Designing an antibody Fv against a YopX domain protein

The target was a YopX domain-containing protein from Bacteroidota, possibly a single domain of it, with this sequence: MVRFTHLGTWGNPYSYRLEQNKSQITATYSKTDGLGGYQAGKRIEQGSKKMNLEKWNAVIEKMNSIDFWNIGTHDENIILDGEEWIFEALIDGRYHFITRNSPDHYDGKDFAELCDLVVHVYNE

The site combined a helical surface rich in acidic residues with neighboring strands bearing tyrosines and lysines. The binder was an antibody Fv, whose heavy and light variable domains began as: VH: EVQLVESGGGLVQPGGSLRLSCAASEILFSRYGYRWVRQAPGKGLEWVSDILRSGLTFYADSVKGRFSISRDNSKNTMYLQMSDLRAEDTAVYYCARRPVFPPPTVNVWGQGTTVTVSS VL: DIQMTQSPASLSASVGDRVTISCQASQDIDVNVNWYQHKPGRAPKLLIFDSSKLATGVPSRFSGSGSGTHFTLTISSLQPEDIATYYCLQKFGTPLTFGGGTKVEIK

Predicted starting complex, target first:
């Protein structure tokens, strides 16, 4: 399982979840009406669908290429009115997560690309 | 109001090169991904290429290795570098903005630029 | 590649008529279909995503349905501004592929 969660200071929280069960991939989108960083609120949008295994493999390959499992969960970067980007993985009983504040502006390019890829393969 | 304007289309010989530009009027260009879609004469729509907010790129098999999508956030502009052009690349080329989180509503499009590959 | 077979290729209908357009995928793609409207001299416009979800700002007379291999776009009451060519797009696999289009005209 992998999940990207986005918490904007002034926008609604949302998440994309990809889950592998044998050869079948299920992708789930969820959005709530709360403010990011304060409360998630109530769910106001959701969707679920099957996803092509090739797309799942692309996400896993990106995780491996950036060394996801060894990247520190937090860094010291804080951007005023920034966005919190959270990526979690649970694969073969191994759990890890990464959180970054607006990583697409600074030193989080690899992490930002991983998160973008999950959004891309869902919304393609 | 966001506007996208394509440019760089024209007549080119087979095997030639051409660069298309897609200029955006939006200050927040760097927050979005962008797409090229084309329509050959008398044919339907064909997806060509995507570039994500992060700079990650994707291509249709028909153009892979010949076309290169790029972006310059300082100029609010996306590019499509086309090389080894063929007659089947003759089309109207549209650029479009991809939405950034949540589900896409791809309703921000340019009006198109025409590429003609002919001897 | 995943092929999308769209039917009919064209149709004519009167204002107020119910119009149904079909699209068939060459394999099971679940709900991974978008529908686009393309008017002469204009850019394409997204109408429906994920088979049945209405895009922002699209009139409620448009609806979509289907999963697996068979999909439909329905216009419940055809209006003069709905003269266009309509395309389905599969987004399950790469490359993305459109159907051949359905040209809708008013009698």
């Amino acid at each position: 399982m992998v999940r990207f969660t986005h918490l904007g200071t002034w926008g609604n929280p949302y998440s994309y979840r990809l889950e592998q069960n044998k050869s079948q991939i299920t992708a789930t989108y969820s959005k709530t009406d709360g403010l990011g960083g304060y409360q998630a609120g109530k769910r106001i949008e959701q969707g679920s669908k099957k996803m092509n295994l090739e797309k799942w493999n692309a996400v896993i390959e990106k995780m491996n290429s950036i060394d996801f499992w060894n990247i520190g969960t937090h860094d010291e970067n804080i951007i005023l009115d920034g966005e919190e980007w959270i990526f979690e993985a649970l694969i073969d009983g191994r759990y890890h997560f990464i959180t970054r504040n607006s990583p697409d502006h600074y030193d989080g390019k690899d992490f930002a690309e991983l998160c973008d890829l999950v959004v891309h393969v869902y919304n393609e | 109001e966001v506007q996208l304007v394509e440019s760089g289309g024209g007549l080119v010989q087979p095997g030639g090169s051409l660069r298309l530009s897609c200029a955006a009027s939006e200050i927040l260009f760097s927050r979005y991904g962008y797409r090229w879609v084309r329509q050959a004469p008398g044919k339907g729509l064909e997806w060509v290429s995507d570039i994500l907010r992060s700079g990650l790129t994707f291509y249709a098999d028909s153009v892979k290795g010949r076309f290169s999508i790029s972006r310059d956030n300082s100029k609010n502009t996306m590019y499509l570098q086309m090389s080894d052009l063929r007659a089947e690349d003759t089309a109207v080329y549209y650029c479009a903005r991809r939405p950034v989180f949540p589900p896409p509503t791809v309703n921000v499009w340019g009006q198109g630029t025409t590429v003609t590959v002919s001897s | 590649d995943i092929q999308m077979t769209q039917s009919p290729a064209s149709l004519s209908a009167s204002v107020g008529d119910r119009v149904t357009i079909s699209c068939q995928a060459s394999q099971d793609i679940d709900v991974n279909v978008n529908w686009y409207q393309h008017k002469p001299g204009r850019a394409p416009k997204l109408l429906i995503f994920d088979s049945s979800k209405l895009a922002t700002g699209v009139p409620s007379r448009f609806s979509g349905s289907g999963s697996g291999t068979h999909f439909t776009l329905t216009i419940s009451s055809l209006q003069p501004e709905d003269i266009a060519t309509y395309y389905c797009l599969q987004k399950f696999g790469t490359p993305l592929t459109f159907g051949g289009g359905t040209k809708v005209e008013i009698k």

Binder residues carry H: or L: for the heavy or light chain, target residues have no prefix, and numbering is sequential along each chain. At the outset, CDR-H2 lay against D116, L117 and H120, CDR-H3 reached Y14 and Y29, and the light chain met the stretch from K49 to K55.

Structures and outcomes alike were computed, with a model's judgment of each interface standing in for an assay. Each variant was compared with the parent sequence, meaning the best design up to that point.

The first variant combined H:R53P with H:R98S, and it came out ahead in the prediction. In CDR-H2, H:R53 had formed salt bridges with E83 and D104 and leaned on W85 and D116, whereas proline kept only D116. In CDR-H3, serine gave up the other arginine's faint contacts with H120 and E124. These losses did not explain the gain. Both replacements were carried forward.

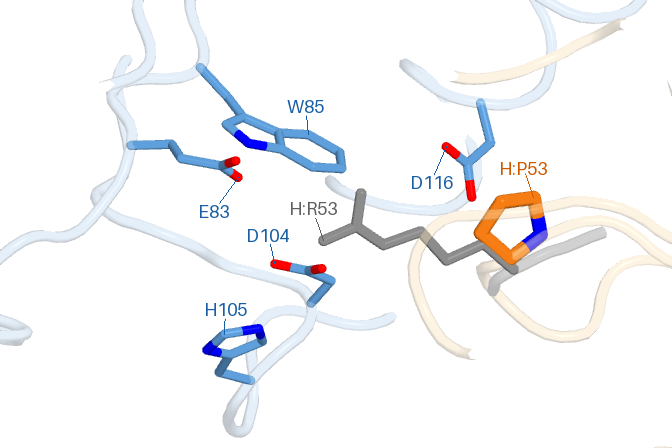
H:R53P is shown near E83, W85, D104 and D116, with the old side chain gray, the new one orange and target residues blue. The close-ups each come from a single predicted structure, whose polar contacts are dashed; only those that persist from model to model count as bonds in the text.

Next came L:G93S and L:T94L in CDR-L3, a pair disfavored by the calculation. Serine grazed K55 as well as the N52 that glycine had brushed, and leucine met E124 as faintly as threonine had. The added bulk bought little contact, and losing glycine's flexibility may have strained the loop.

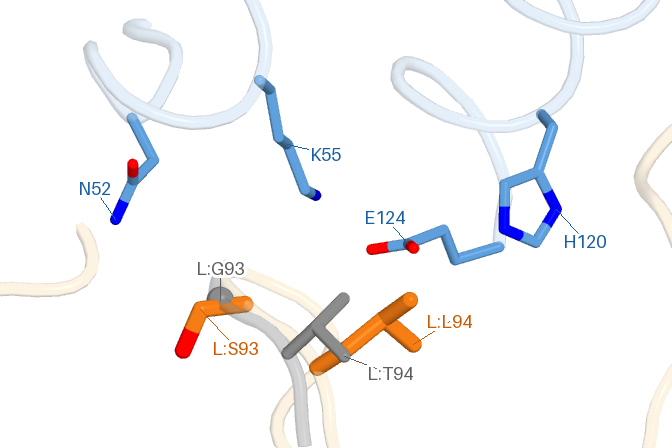
L:G93S and L:T94L are shown with N52, K55, H120 and E124.

H:R31A with H:L52F was predicted to diminish binding. Alanine removed a CDR-H1 salt bridge to E83. H:L52 had rested on D116 and H120, while the larger phenylalanine lay against L117, H120, V121 and E124 in a shifted pose, with H:P53 pulled off D116. Either the missing charge or the bulky ring could have displaced the binder.

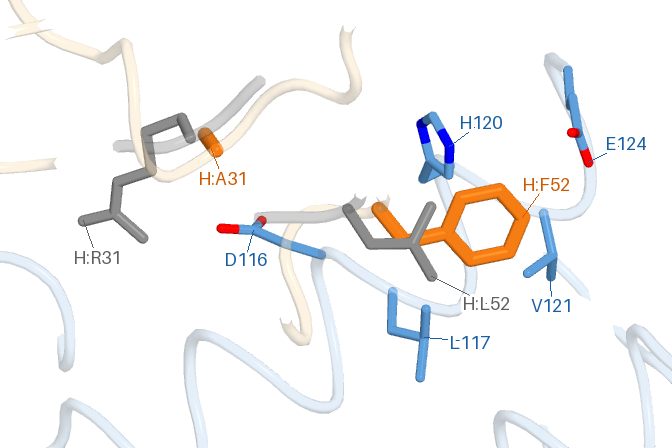
H:L52F and H:R31A appear with D116, L117, H120 and V121, the old binder laid onto the new pose.

The combination of L:D30Y and L:D50Y was computed to be strongly unfavorable. L:D30 in CDR-L1 had hydrogen-bonded to the backbone of K50, and L:D50 in CDR-L2 had formed a salt bridge with K49. The variant could not be placed reliably, so its contacts were unknown. Small acidic side chains plausibly suited these lysines better than large neutral rings.

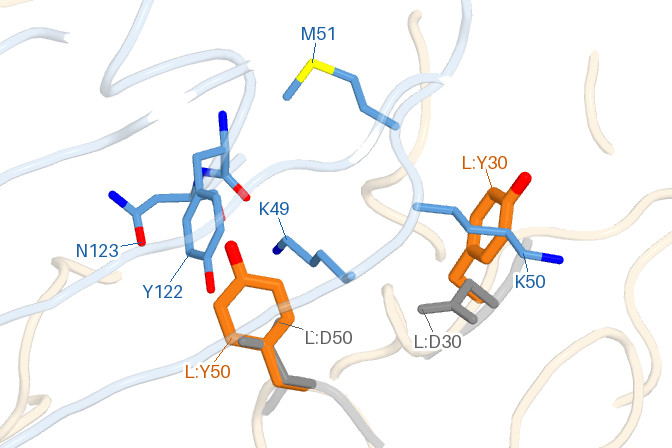
L:D30Y and L:D50Y appear near K49 and K50, the variant laid onto the earlier design's pose.

H:S54A together with H:V100P was predicted to boost binding. Alanine lost serine's side-chain hydrogen bond to D116 but kept the backbone one, and sat against A112 as well as E113. Proline loosened valine's contact with V119. A snug methyl group or a stiffer CDR-H3 might have helped, though their effects could not be separated. Both entered the parent sequence.

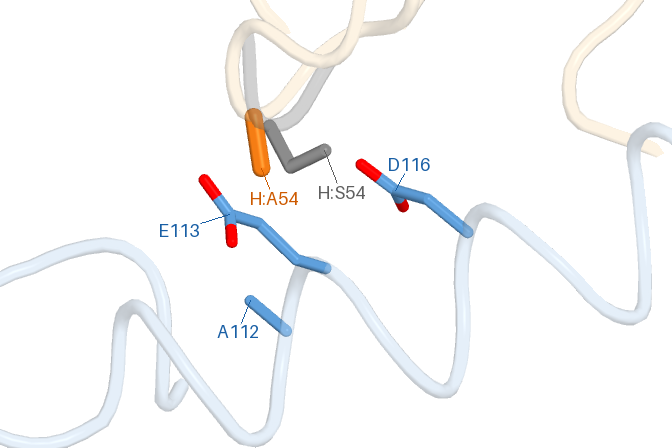
H:S54A is shown beside A112, E113 and D116.

A variant carrying H:A54V and L:D50Y came out far behind in the prediction. It yielded no trustworthy binding geometry. Branched valine may have crowded the place where alanine met A112, E113 and D116, but tyrosine again removed the charge that paired with K49, which might have been enough by itself.

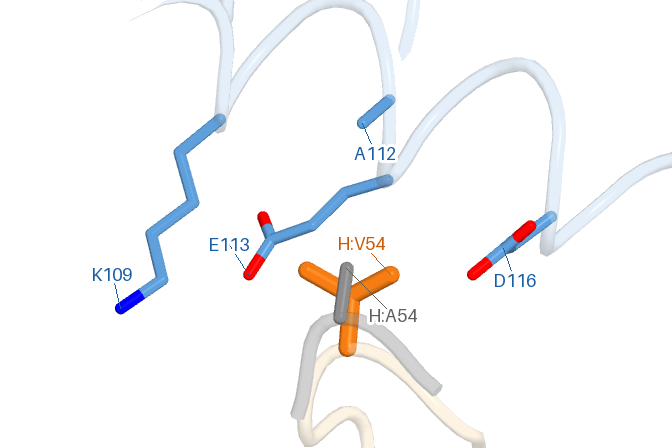
H:A54V is shown with K109, A112, E113 and D116.

H:A54L paired with H:F101L was strongly disfavored by the calculation. H:L54 retained A112 and E113 and reached D104, but lost the backbone hydrogen bond to D116. In CDR-H3, the ring of H:F101 had lain against Y14, whereas leucine only skimmed Y16, V119 and N123. Both the hydrogen bond and the aromatic packing were plausible losses to blame.

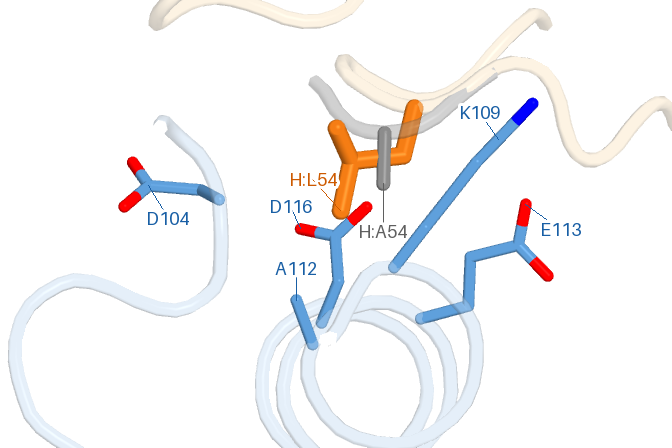
H:A54L is shown among D104, A112, E113 and D116.

Within CDR-H2, H:L52M and H:L56S were predicted to diminish binding sharply. Methionine kept H120 but traded D116 for L117, while serine abandoned leucine's contacts with E113 and L117. H:R31 also swapped its salt bridge from E83 to D104. The leucines seemed to seat the loop on the helix better than a flexible chain and a short polar one.

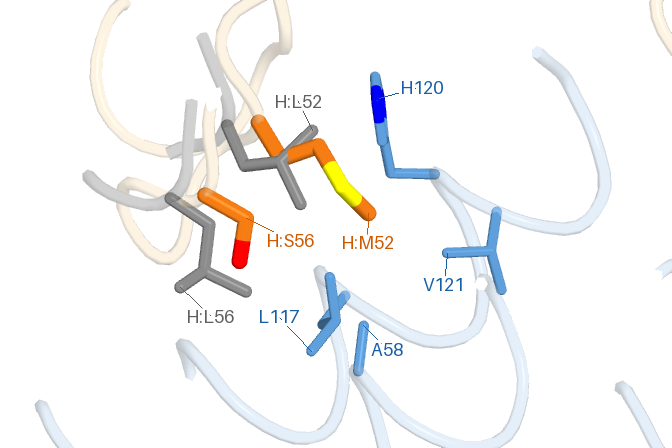
H:L52M and H:L56S appear with A58, L117, H120 and V121, the old binder laid onto the new pose.

The replacements H:R35V and H:P104L were computed to be highly unfavorable. Arginine and valine alike only brushed E124, and leucine lost proline's marginal contact with E45. Elsewhere, H:D50 came away from H120. These modest changes hardly explained so large an effect, which may have reflected altered support for the binder's own loops.

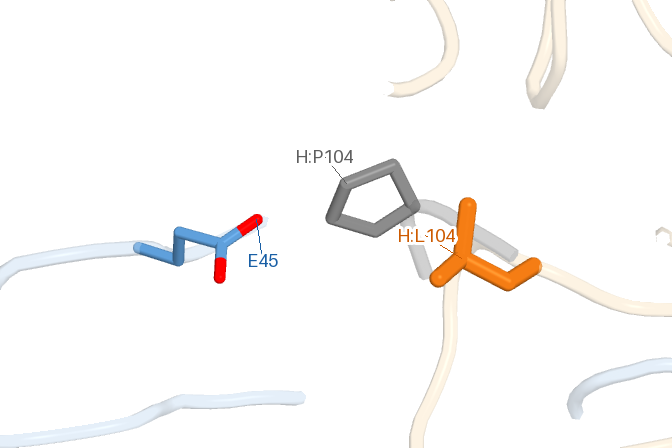
H:P104L is shown with E45.

With H:A54P and L:D30Y, the design fell far behind in the prediction, and its position on the target was uncertain. Proline has no backbone amide hydrogen, so it may have broken the bond that H:A54 made to D116. Tyrosine could equally have disturbed the hold of L:D30 on the K50 backbone.

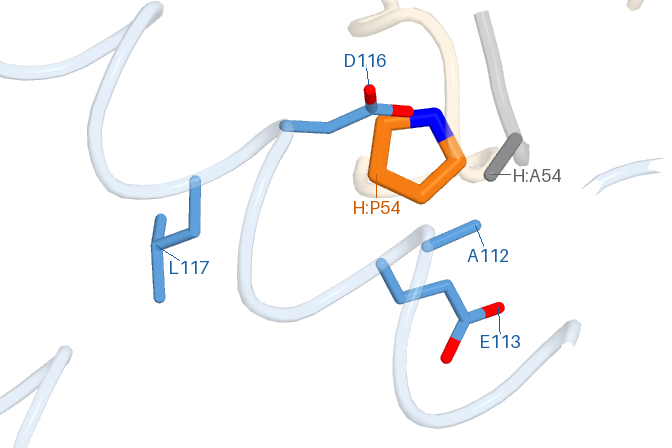
H:A54P appears near A112, E113 and D116, the variant laid onto the earlier design's pose.

H:P102M and L:K91R were together disfavored by the calculation. In CDR-H3, methionine kept Y14 but exchanged Y29 for K31. In CDR-L3, arginine preserved lysine's contacts, stayed near the like-charged K49, and added hydrogen bonds to the backbones of Y122, N123 and E124. Those extra bonds did not secure a gain, perhaps because proline's rigidity or its fit against Y29 mattered more.

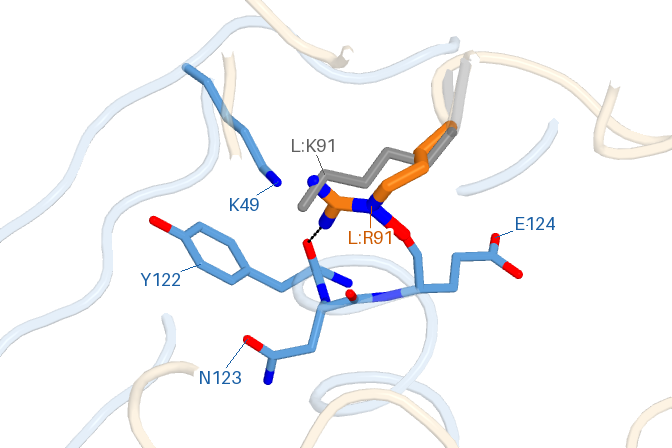
L:K91R is shown with K49, Y122, N123 and E124.

For H:D50E with L:D28T, the computed effect was unfavorable. Glutamate behaved much like aspartate, touching H120 and remaining close to the negative charge of E124. Threonine, however, lost the salt bridge between CDR-L1 and K50. That was the clearest change, although a cost from the longer glutamate could not be excluded.

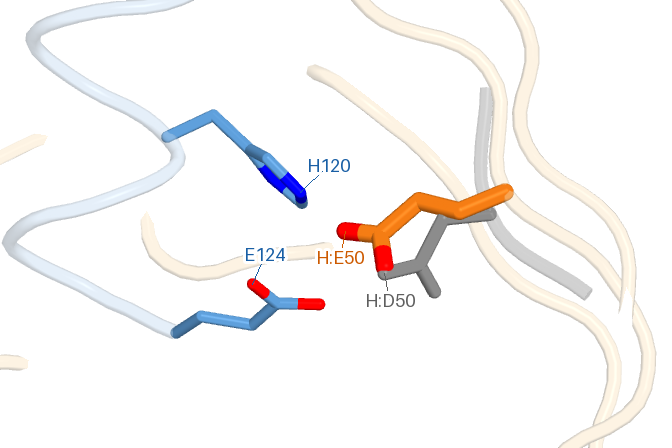
H:D50E is shown beside H120 and E124.

The reversion H:P53R, accompanied by L:D28L, came out behind in the prediction. Arginine recovered its salt bridges to E83 and D104 and its contact with W85, but H:R31 lost its own bridge to E83, suggesting competition between the arginines. Leucine, like threonine before it, left K50 without the acidic partner at light-chain position 28.

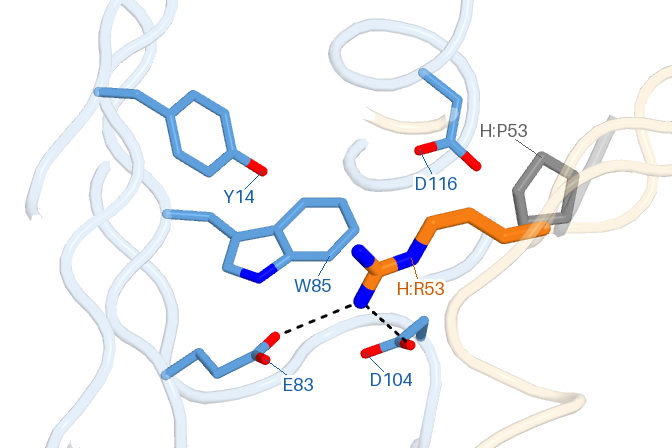
H:P53R is shown with E83, W85, D104 and D116.

Introducing H:L56R and L:T94E was predicted to diminish binding greatly. Arginine left leucine's place on E113 and L117 for salt bridges with E54 and E61, and the binder moved, separating H:L52 from D116. The new glutamate sat near E124, where repulsion was likely. The added salt bridges apparently could not repay these costs.

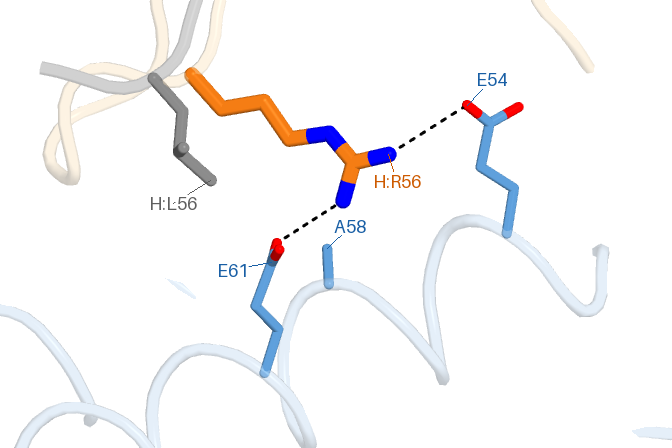
H:L56R appears with E54, A58 and E61, the old binder laid onto the new pose.

The calculation disfavored H:F58I combined with L:N32S. In CDR-H2, isoleucine still rested on H120, as phenylalanine had. In CDR-L1, asparagine had hydrogen-bonded to K49 and the backbone of K50, and serine scarcely reached either. It was probably too short, though the missing aromatic ring may also have counted.

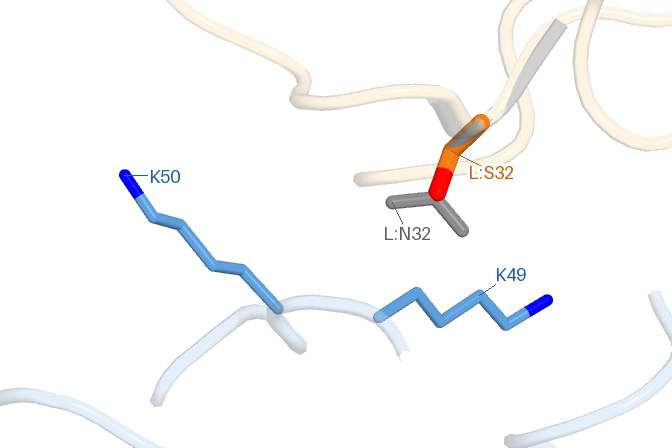
L:N32S is shown beside K49 and K50.

H:T105Q with L:P95Q was computed to be favorable. Neither position, in CDR-H3 and CDR-L3 respectively, made lasting contact with the target before or after. Elsewhere, H:R35 gained a salt bridge to E124, H:D50 was no longer close to that like charge, and L:F92 picked up K50. The benefit therefore looked indirect, perhaps arising from a resettling of the loops. Both replacements were kept.

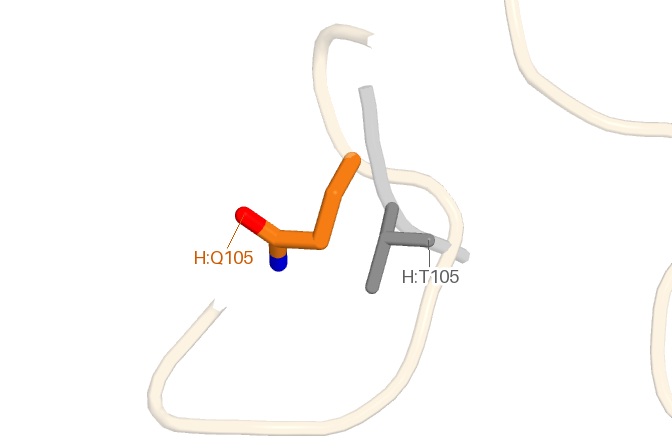
H:T105Q is shown with no target residue close enough to draw.

L:N32Y and L:T94N came out far behind this parent sequence in the prediction. Tyrosine kept the bond to the K50 backbone and reached E124, but lost the hydrogen bond to K49. At light-chain position 94, asparagine touched E54 just as threonine had. L:V31 also left K49, H:D50 left H120 and H:F58 left L117, suggesting a disturbance across both chains, possibly from the large ring.

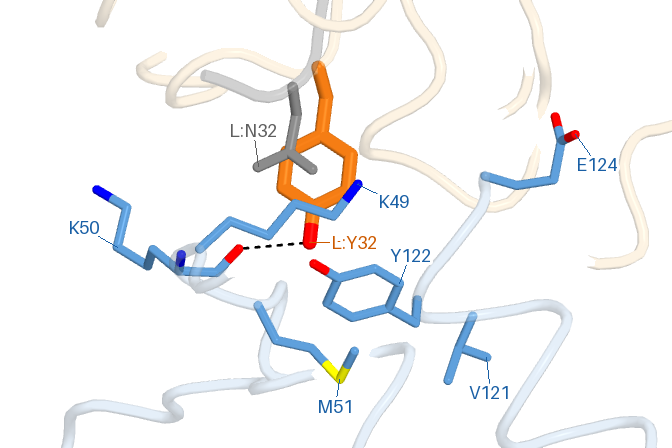
L:N32Y is shown with K49, K50 and E124.

The best design overall carried H:R53P, H:S54A, H:R98S, H:V100P, H:T105Q and L:P95Q. It came out far ahead of the start in the prediction, with a confidently modelled interface, and its sequence was: VH: EVQLVESGGGLVQPGGSLRLSCAASEILFSRYGYRWVRQAPGKGLEWVSDILPAGLTFYADSVKGRFSISRDNSKNTMYLQMSDLRAEDTAVYYCARSPPFPPPQVNVWGQGTTVTVSS VL: DIQMTQSPASLSASVGDRVTISCQASQDIDVNVNWYQHKPGRAPKLLIFDSSKLATGVPSRFSGSGSGTHFTLTISSLQPEDIATYYCLQKFGTQLTFGGGTKVEIK

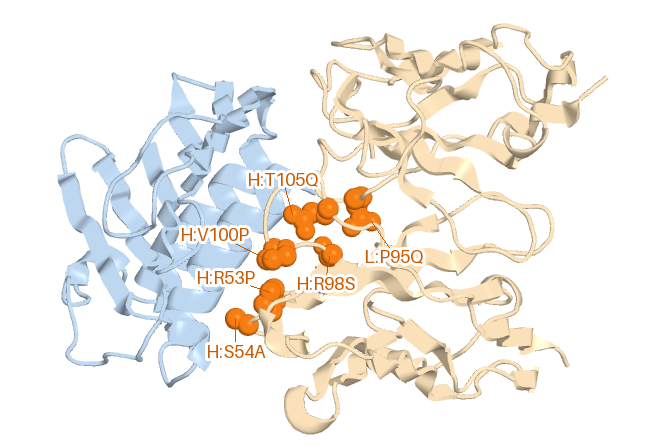
The whole final complex is shown with the target pale blue, the binder pale orange and side chains that differ from the start as orange spheres.

So what did this target want? Because replacements came in pairs, preferences at single positions remained inferences. Along the helix from A112 to H120, the predictions favored a largely nonpolar CDR-H2: leucines at H:L52 and H:L56, compact H:P53, aromatic H:F58, and a small H:A54 with its backbone bonded to D116. Positive charges at H:R31 and H:R35 paired with E83 and E124, while the rings of H:F101 and H:P102 covered Y14, Y16 and Y29.

Around K49 and K50, the predictions favored short acidic or polar side chains, with L:D28 and L:D50 supplying salt bridges and L:D30 and L:N32 supplying hydrogen bonds. L:K91, L:F92 and L:T94 completed that side of the interface.

The changes to avoid, as far as the predictions went, were tyrosines beside those lysines, anything bulkier than alanine or serine at heavy-chain position 54, added negative charge near E124, and new salt bridges won at the expense of the heavy chain's fit on the helix.